# Reading an antibody interface with a DUF1491 family protein

A phenylalanine on a helix stood out in this site, an aromatic ring on a surface made largely of arginines and acidic residues. It belonged to the target, a DUF1491 family protein from Hyphomicrobiales, against which a series of antibody Fv mutants was ranked. Every structure and outcome here reflected a computed view of the interface, and none came from a laboratory measurement.

Target sequence: MRLKAGIFVSALTRRVFGDGGMAVVEKHGSEEAGAIFVRIRHRDGTESLAAPAPQTAFDIDHPDGRLFELRRSRVPESEISEILAREVRFDLDIWVVEIETDSPETYLDFSEN

Starting Fv: VH: QVQLQESGPGLVKPSETLSLTCTVSGFSISSGLWHWVRQAPGKGLEWLGVINYRGNSEYNTPFTSRLTISVDTSKNQFSLKLSSVTAADTAVYYCARENDSAFDHWGQGTLVTVSS VL: EIVLTQSPDFQSVTPKEKVTITCRASQSVGSNLHWYQQKPDQSPKLLIKHATTSASGIPSRFSGSGSGTDFTLTINSLEAEDAATYYCQQYFGGTFTFGQGTKLEIK

In silico complex, binder last:
Amino acid sequence: MRLKAGIFVSALTRRVFGDGGMAVVEKHGSEEAGAIFVRIRHRDGTESLAAPAPQTAFDIDHPDGRLFELRRSRVPESEISEILAREVRFDLDIWVVEIETDSPETYLDFSEN
Amino acid sequence: QVQLQESGPGLVKPSETLSLTCTVSGFSISSGLWHWVRQAPGKGLEWLGVINYRGNSEYNTPFTSRLTISVDTSKNQFSLKLSSVTAADTAVYYCARENDSAFDHWGQGTLVTVSS
Amino acid sequence: EIVLTQSPDFQSVTPKEKVTITCRASQSVGSNLHWYQQKPDQSPKLLIKHATTSASGIPSRFSGSGSGTDFTLTINSLEAEDAATYYCQQYFGGTFTFGQGTKLEIK
Repeated sequence: MRLKAGIFVSALTRRVFGDGGMAVVEKHGSEEAGAIFVRIRHRDGTESLAAPAPQTAFDIDHPDGRLFELRRSRVPESEISEILAREVRFDLDIWVVEIETDSPETYLDFSEN
Repeated sequence: QVQLQESGPGLVKPSETLSLTCTVSGFSISSGLWHWVRQAPGKGLEWLGVINYRGNSEYNTPFTSRLTISVDTSKNQFSLKLSSVTAADTAVYYCARENDSAFDHWGQGTLVTVSS
Repeated sequence: EIVLTQSPDFQSVTPKEKVTITCRASQSVGSNLHWYQQKPDQSPKLLIKHATTSASGIPSRFSGSGSGTDFTLTINSLEAEDAATYYCQQYFGGTFTFGQGTKLEIK
């Protein structure tokens, strides 16, 4: 069982702001159950994408939290934008959050490979 | 453990509707994107369309007027209907699972012949 | 629509040789290029995803390289079981397309 998506996103943005970073909710999703995608902007102008980790492999280890997988790492912005545009087309309930960091593991829990 | 299996009639008359079902086992239909791809005898692979578990779909442009893909989450199945078929629609039809733009699981394929 | 053009269409090869198959996209697809093997009367099987990453269970003799428009599948030390047709596939801009295929036969 996971935190409600809106609560997770609010906590994420507050943590990034508290560290003096930039965070933006690029697309609001369903407050209760929306999948959360995180666009990560790096200092060098590349981007990474954190996507939800597979649910069945993950729920045992993190009953209250959310695990992510790094679907793309340090690629051109256009590649991330295309992936996200497609995710939004297929599921209007998803959240897209943008954060600026070179250390996304500070804010997000990533699955093992 | 994940398996996809196509089923449906192997022979369809011209002008009628081709109808196939893909049964997914070992994996929830909510965990992926679900595609139909076909291959005419001796030819290459041709993408037809995709659907998610909520029923949102996209179709390859030549098929937008004839193709319908649907999903039945209670049966863990998704289906294809292709209307107004001709001999050019004779092919092996595959269902496939997509993860992150790659097709990581495929059904065994089913030959559908369009003939009078 | 992005067109993928493979080379060669057909190649007769000897076991233990290094084999190179290319795929050229008509416009950039970044790293969104994947490779499949299809043996006679079988379904396609994913070999390489995102240009360079081996799919689960794929022998190490298969490798992929490239980005943008030019991509290569390499088989280091070909084995007889590698006789098959190989396809590249891309997704960009809402459309999935495949290359025309490259058939490898054993001499």

Binder residues carry the prefix HC (heavy chain) or LC (light chain), and residues without a prefix are the target's. Numbering runs sequentially along each chain and follows no antibody scheme.

In the starting model, HC L33, V50, N52, N56 and E58 gathered around the target's F90. HC E58, E98 and D100 formed salt bridges with target R89, R86 and R72, respectively, while HC R54 paired with the target loop residues D91 and D93. The light chain met R72 and the helical residues E79, E82, R86 and R89. Each mutant was made from the template, meaning the best design so far, and compared with it.

## 1. HC S101E

HC S101, in CDR-H3, only grazed R72 and R86. The predicted binding of the HC S101E mutant was weaker than that of the template.

The mutant could not be placed on the target with confidence, so its contacts were unknown. A glutamate near arginines looked attractive, but it may have been too large, or too close to the acidic HC E98 and HC D100. Serine stayed.

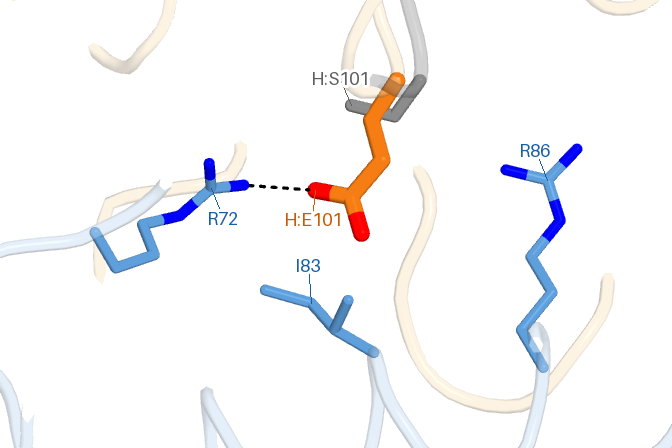
HC S101E is shown with the old side chain in gray, the new one in orange, and target R72, I83 and R86 in blue. Only one of the repeated predictions is pictured each time, with dashes for its possible hydrogen bonds; the text goes by what most predictions agree on, which may be fewer bonds.

## 2. LC F96L

LC F96, in CDR-L3, rested against R86. As far as predicted binding went, LC F96L was detrimental.

No reliable arrangement of the complex emerged. An aromatic ring offers arginine a flat, electron-rich face, and leucine probably could not replace that with hydrophobicity alone. The template kept its phenylalanine.

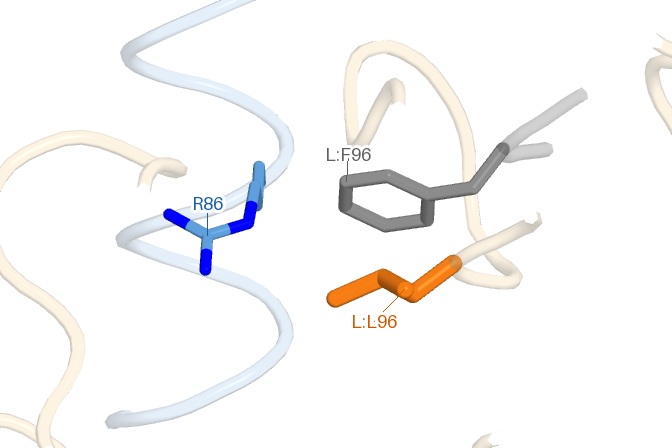
LC F96L is shown beside target R86.

## 3. LC G30Y

LC G30, in CDR-L1, made only marginal contact with E79. With LC G30Y in place, binding was expected to be far better, and this mutant became the template.

The tyrosine lay against P76 and E79 and hydrogen-bonded to S78. Nearby, E79 exchanged its hydrogen bond with LC S31 for one with LC N32. The gain plausibly came from a ring that covered surface glycine could not reach and also carried a polar tip.

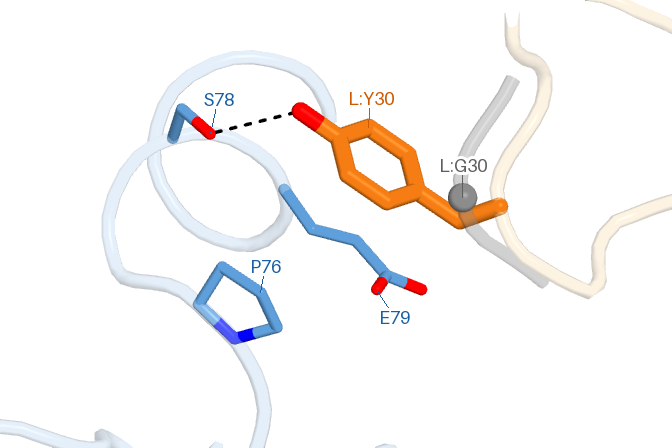
LC G30Y is shown with target P76, S78 and E79.

## 4. HC N56V

HC N56, in CDR-H2, sat against the ring of F90. Relative to the template, HC N56V made the modelled interaction stronger, and the substitution was carried forward.

Valine touched the same residue and added no new partner. The likely difference lay in the quality of the contact: a nonpolar side chain suits a phenyl ring better than an amide, which must shed water to sit there.

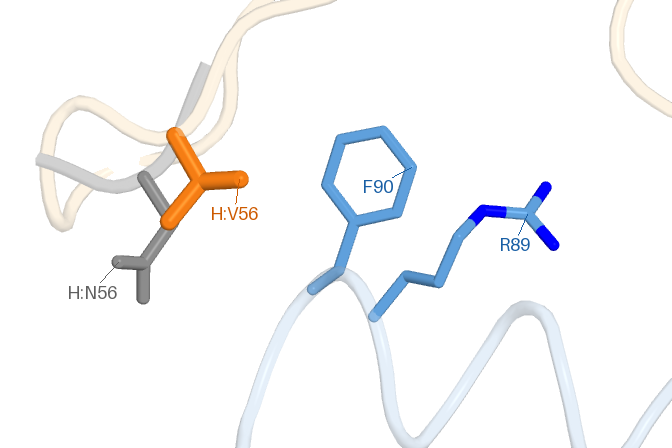
HC N56V is shown near target R89 and F90.

## 5. HC V50W

HC V50, also in CDR-H2, formed another part of the surface around F90. For the HC V50W mutant, computed binding was far weaker than the template's.

The prediction settled on no trustworthy complex. The bulky indole probably claimed space that F90 needed, and valine was retained.

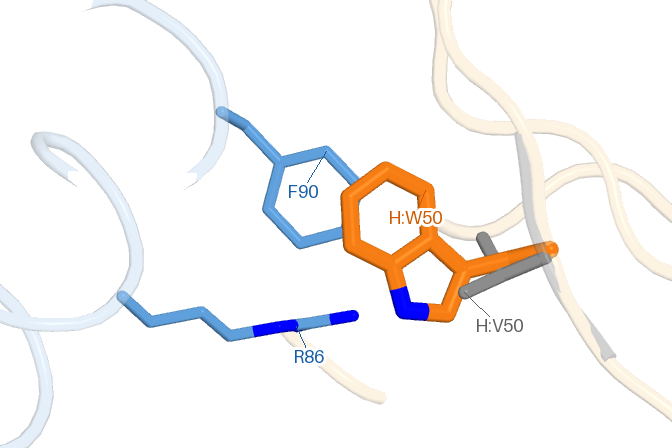
HC V50W is laid onto the template's pose, with target R86 and F90.

## 6. LC Y30T

LC Y30 lay against P76 and E79 and hydrogen-bonded to S78. In terms of predicted binding, LC Y30T was harmful, so tyrosine remained.

Threonine touched and hydrogen-bonded to E79 but engaged neither P76 nor S78. E79 regained its bond to LC S31 and lost the one to LC N32, while LC H50 picked up packing and a hydrogen bond with R72. These additions apparently did not make up for the reach of the ring.

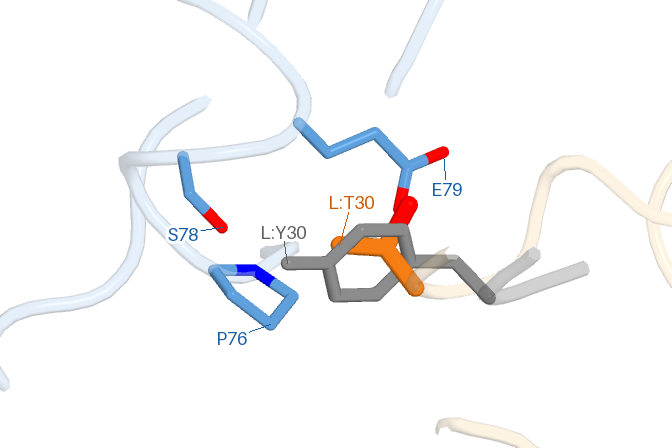
LC Y30T is shown with target P76, S78 and E79.

## 7. HC E58I

HC E58, in CDR-H2, formed a salt bridge with R89 and also bordered F90. If HC E58I was made, binding was predicted to be far poorer.

The mutant's position on the target was uncertain. Isoleucine might have suited F90, but it could not pair with R89, and that loss was the likeliest cause. Glutamate was kept.

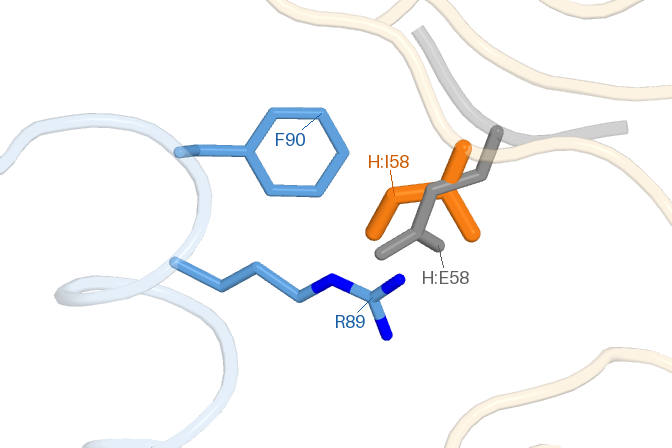
HC E58I is shown beside target R89 and F90.

## 8. HC V50I

HC V50 contacted F90, and HC V50I enlarged it by a single carbon. Compared with the template, the substitution made the predicted interaction far weaker, and it was not adopted.

Isoleucine still lay against F90, so the contacts did not explain the drop. Taken with the tryptophan mutant, the result suggested a space too tight for anything larger than valine.

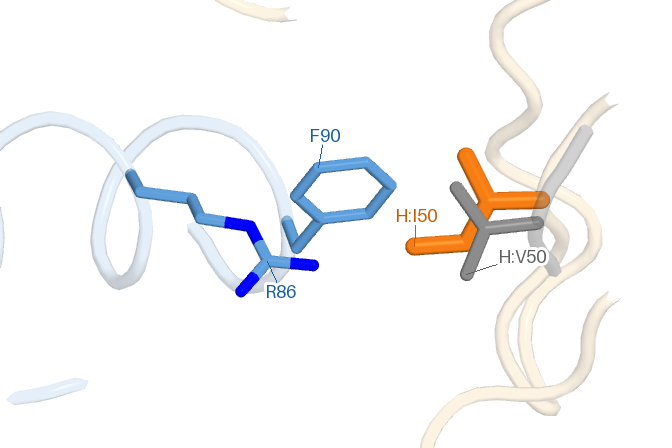
HC V50I is shown with target R86 and F90.

## 9. LC N32Y

LC N32, in CDR-L1, hydrogen-bonded to R72 and E79. When the LC N32Y mutant was assessed, its modelled binding was far weaker than that of the template.

No dependable structure was obtained. A compact amide can both donate and accept hydrogen bonds, which probably let it link a basic and an acidic residue in a gap too small for tyrosine. Asparagine stayed.

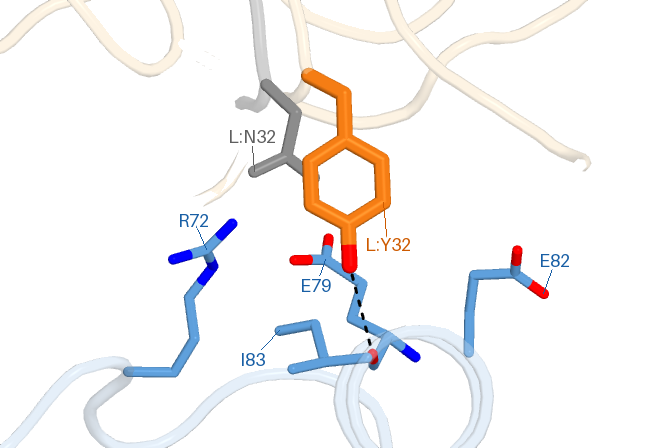
LC N32Y is shown among target R72, E79, E82 and I83.

## 10. HC D100N

HC D100, in CDR-H3, met a target strand, leaning on R71 and forming a salt bridge with R72. As far as computed binding was concerned, HC D100N was highly detrimental.

Asparagine preserved the contact with R71 but lost the salt bridge. Because the two side chains are nearly the same shape, the result pointed to the value of a negative charge at exactly that spot. The template was unchanged.

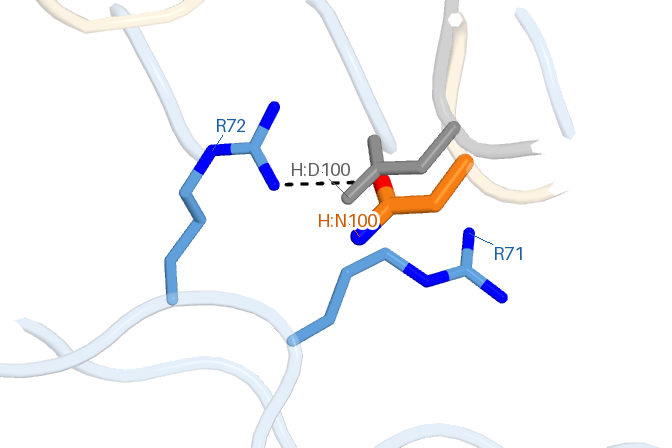
HC D100N is shown beside target R71 and R72.

## 11. LC G94R

LC G94, in CDR-L3, had no consistent contact with the target. Once LC G94R was made, binding was expected to be poorer, and glycine was retained.

The new arginine came close to R89. Repulsion between the positive charges was the probable cost, although losing glycine's backbone freedom could also have mattered.

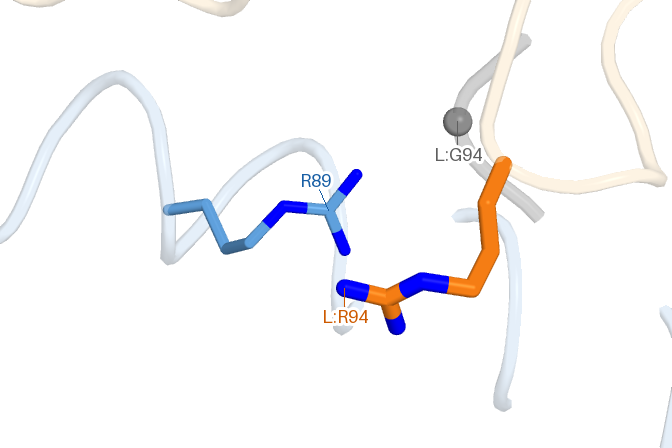
LC G94R is shown with target R89.

## 12. HC D100E

HC D100E lengthened the acidic side chain that touched R71 and paired with R72. Relative to the template, it made the computed interaction far weaker, so aspartate remained.

Glutamate still leaned on R71 and formed salt bridges with both R71 and R72, and LC Y91 gained a hydrogen bond to R86. However, the longer side chain also brought its charge near the target's E69. That repulsion, or strain from the extra length, may have outweighed the added contacts.

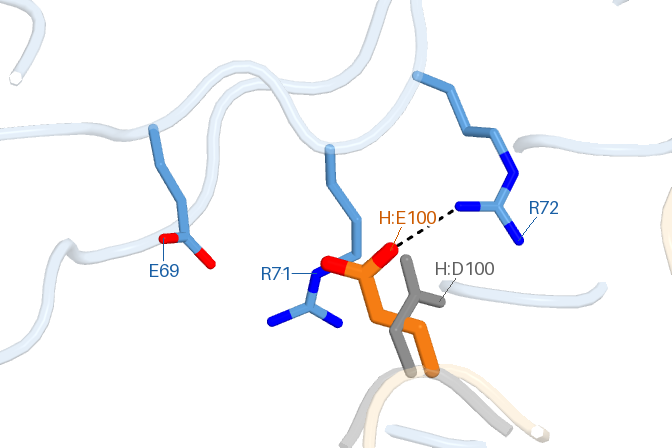
HC D100E is shown with target E69, R71 and R72.

## 13. LC N32K

LC N32K replaced the amide linking R72 and E79 with a long, positively charged side chain. This mutant's predicted binding fell far below that of the template.

Its placement was too uncertain to read contacts from. Lysine could in principle have paired with E79, but would also have faced R72. As with tyrosine, the position seemed to call for something small and neutral, and asparagine was kept.

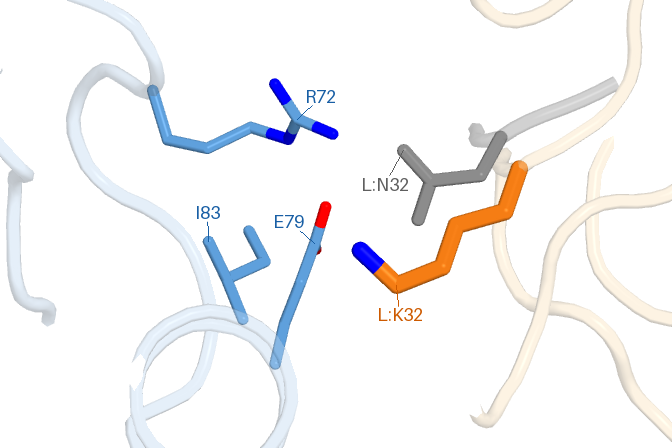
LC N32K is laid onto the template's pose, with target R72, E79 and I83.

## 14. HC N52S

HC N52, in CDR-H2, touched F90 and hydrogen-bonded to its backbone. For predicted binding, HC N52S was about neutral, and the template stayed as it was.

Serine reproduced both the packing and the backbone bond. Elsewhere, HC R54 gained packing against D91 and LC Y91 a hydrogen bond to R86, without evident benefit. Either small polar residue appeared able to do this job.

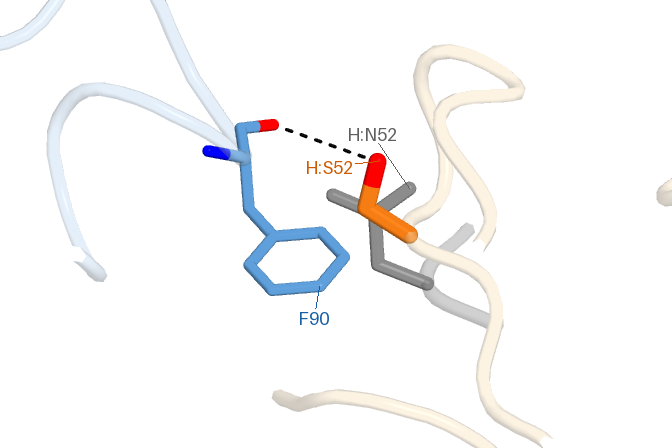
HC N52S is shown beside target F90.

## 15. LC F96R

The ring of LC F96 lay against R86. If LC F96R was introduced, binding was expected to be far poorer, and phenylalanine again remained.

No convincing bound arrangement was found. Like leucine, arginine removed the aromatic face, and it presumably also set a positive charge against R86.

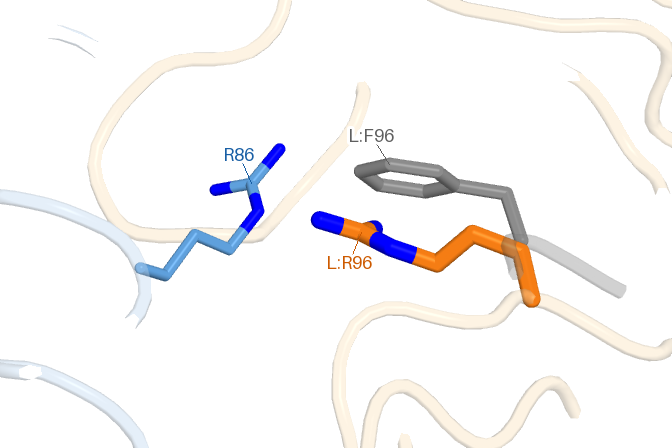
LC F96R is shown with target R86.

## 16. HC D100G

HC D100G removed the side chain that rested on R71 and paired with R72. Set against the template, it made the modelled interaction far weaker and was not carried forward.

The complex could not be modelled with confidence. Glycine offered no charge and may have loosened the loop. Together, the substitutions at this position suggested that both the charge and the short length of aspartate mattered.

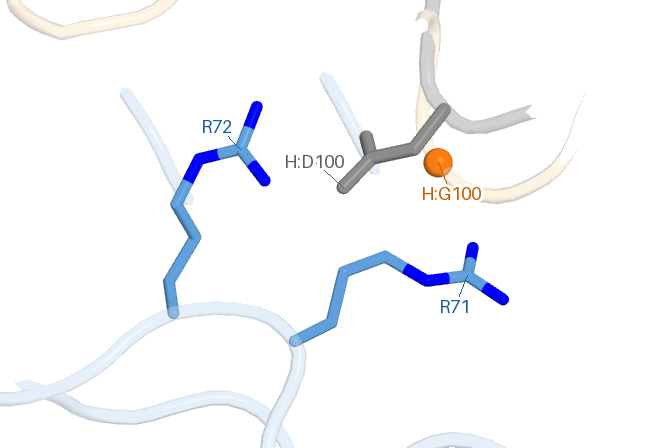
HC D100G is shown near target R71 and R72.

## 17. LC F92R

LC F92, in CDR-L3, lay against E82. The predicted binding of the LC F92R mutant was stronger than that of the template, which it replaced.

Arginine formed a salt bridge with E82. LC Y30 also gained packing and a hydrogen bond with E82, while giving up its contact with P76. A charged partner probably suited this glutamate better than a phenyl ring had, and the changed tyrosine contacts may have contributed.

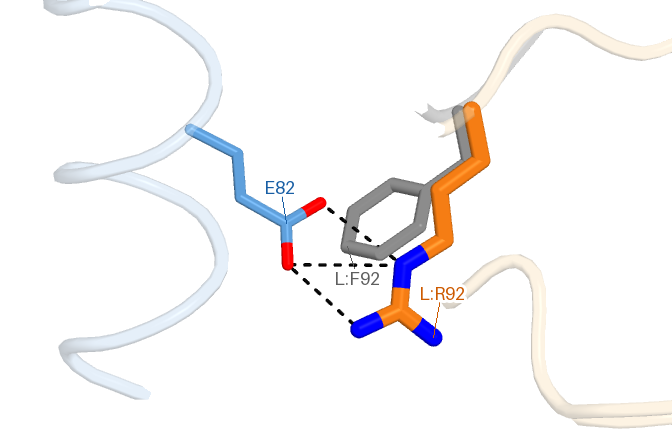
LC F92R is shown beside target E82.

## The resulting design

The best design overall carried LC G30Y, HC N56V and LC F92R. Its predicted binding was far better than that of the starting Fv, and its interface was modelled with confidence.

Final Fv: VH: QVQLQESGPGLVKPSETLSLTCTVSGFSISSGLWHWVRQAPGKGLEWLGVINYRGVSEYNTPFTSRLTISVDTSKNQFSLKLSSVTAADTAVYYCARENDSAFDHWGQGTLVTVSS VL: EIVLTQSPDFQSVTPKEKVTITCRASQSVYSNLHWYQQKPDQSPKLLIKHATTSASGIPSRFSGSGSGTDFTLTINSLEAEDAATYYCQQYRGGTFTFGQGTKLEIK

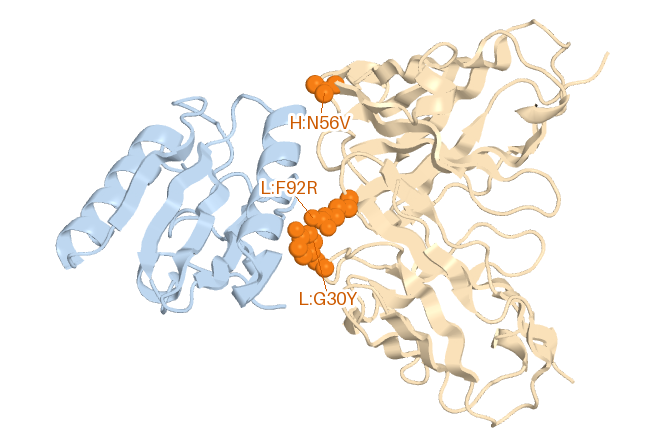
The whole final complex is shown with the target in pale blue, the binder in pale orange, and the side chains that differ from the start as orange spheres.

## What this target wanted from a binder

Around F90, the predictions favored a close fit from compact side chains: valine at HC 50 and HC 56, and asparagine or serine at HC 52 to reach the target backbone. Along the helical stretch from S78 to E82, they favored a tyrosine at LC 30 for packing and hydrogen bonding, and an arginine at LC 92 to pair with E82.

At the target's arginines, they favored glutamate at HC 58 for R89, aspartate specifically at HC 100 for R72, an aromatic ring at LC 96 for R86, and a small neutral amide at LC 32 between R72 and E79. HC L33, HC R54, HC E98 and LC Y91 also took part in the final interface, but were never varied.

The predictions disfavored extra bulk at HC 50 or LC 32, glutamate at HC 100 or HC 101, loss of the acids at HC 58 and HC 100, and positive charge at LC 94 or LC 96, next to the target's arginines. On this mixed surface, the favored side chains appeared to match both their nearest partner and the space and charges around it.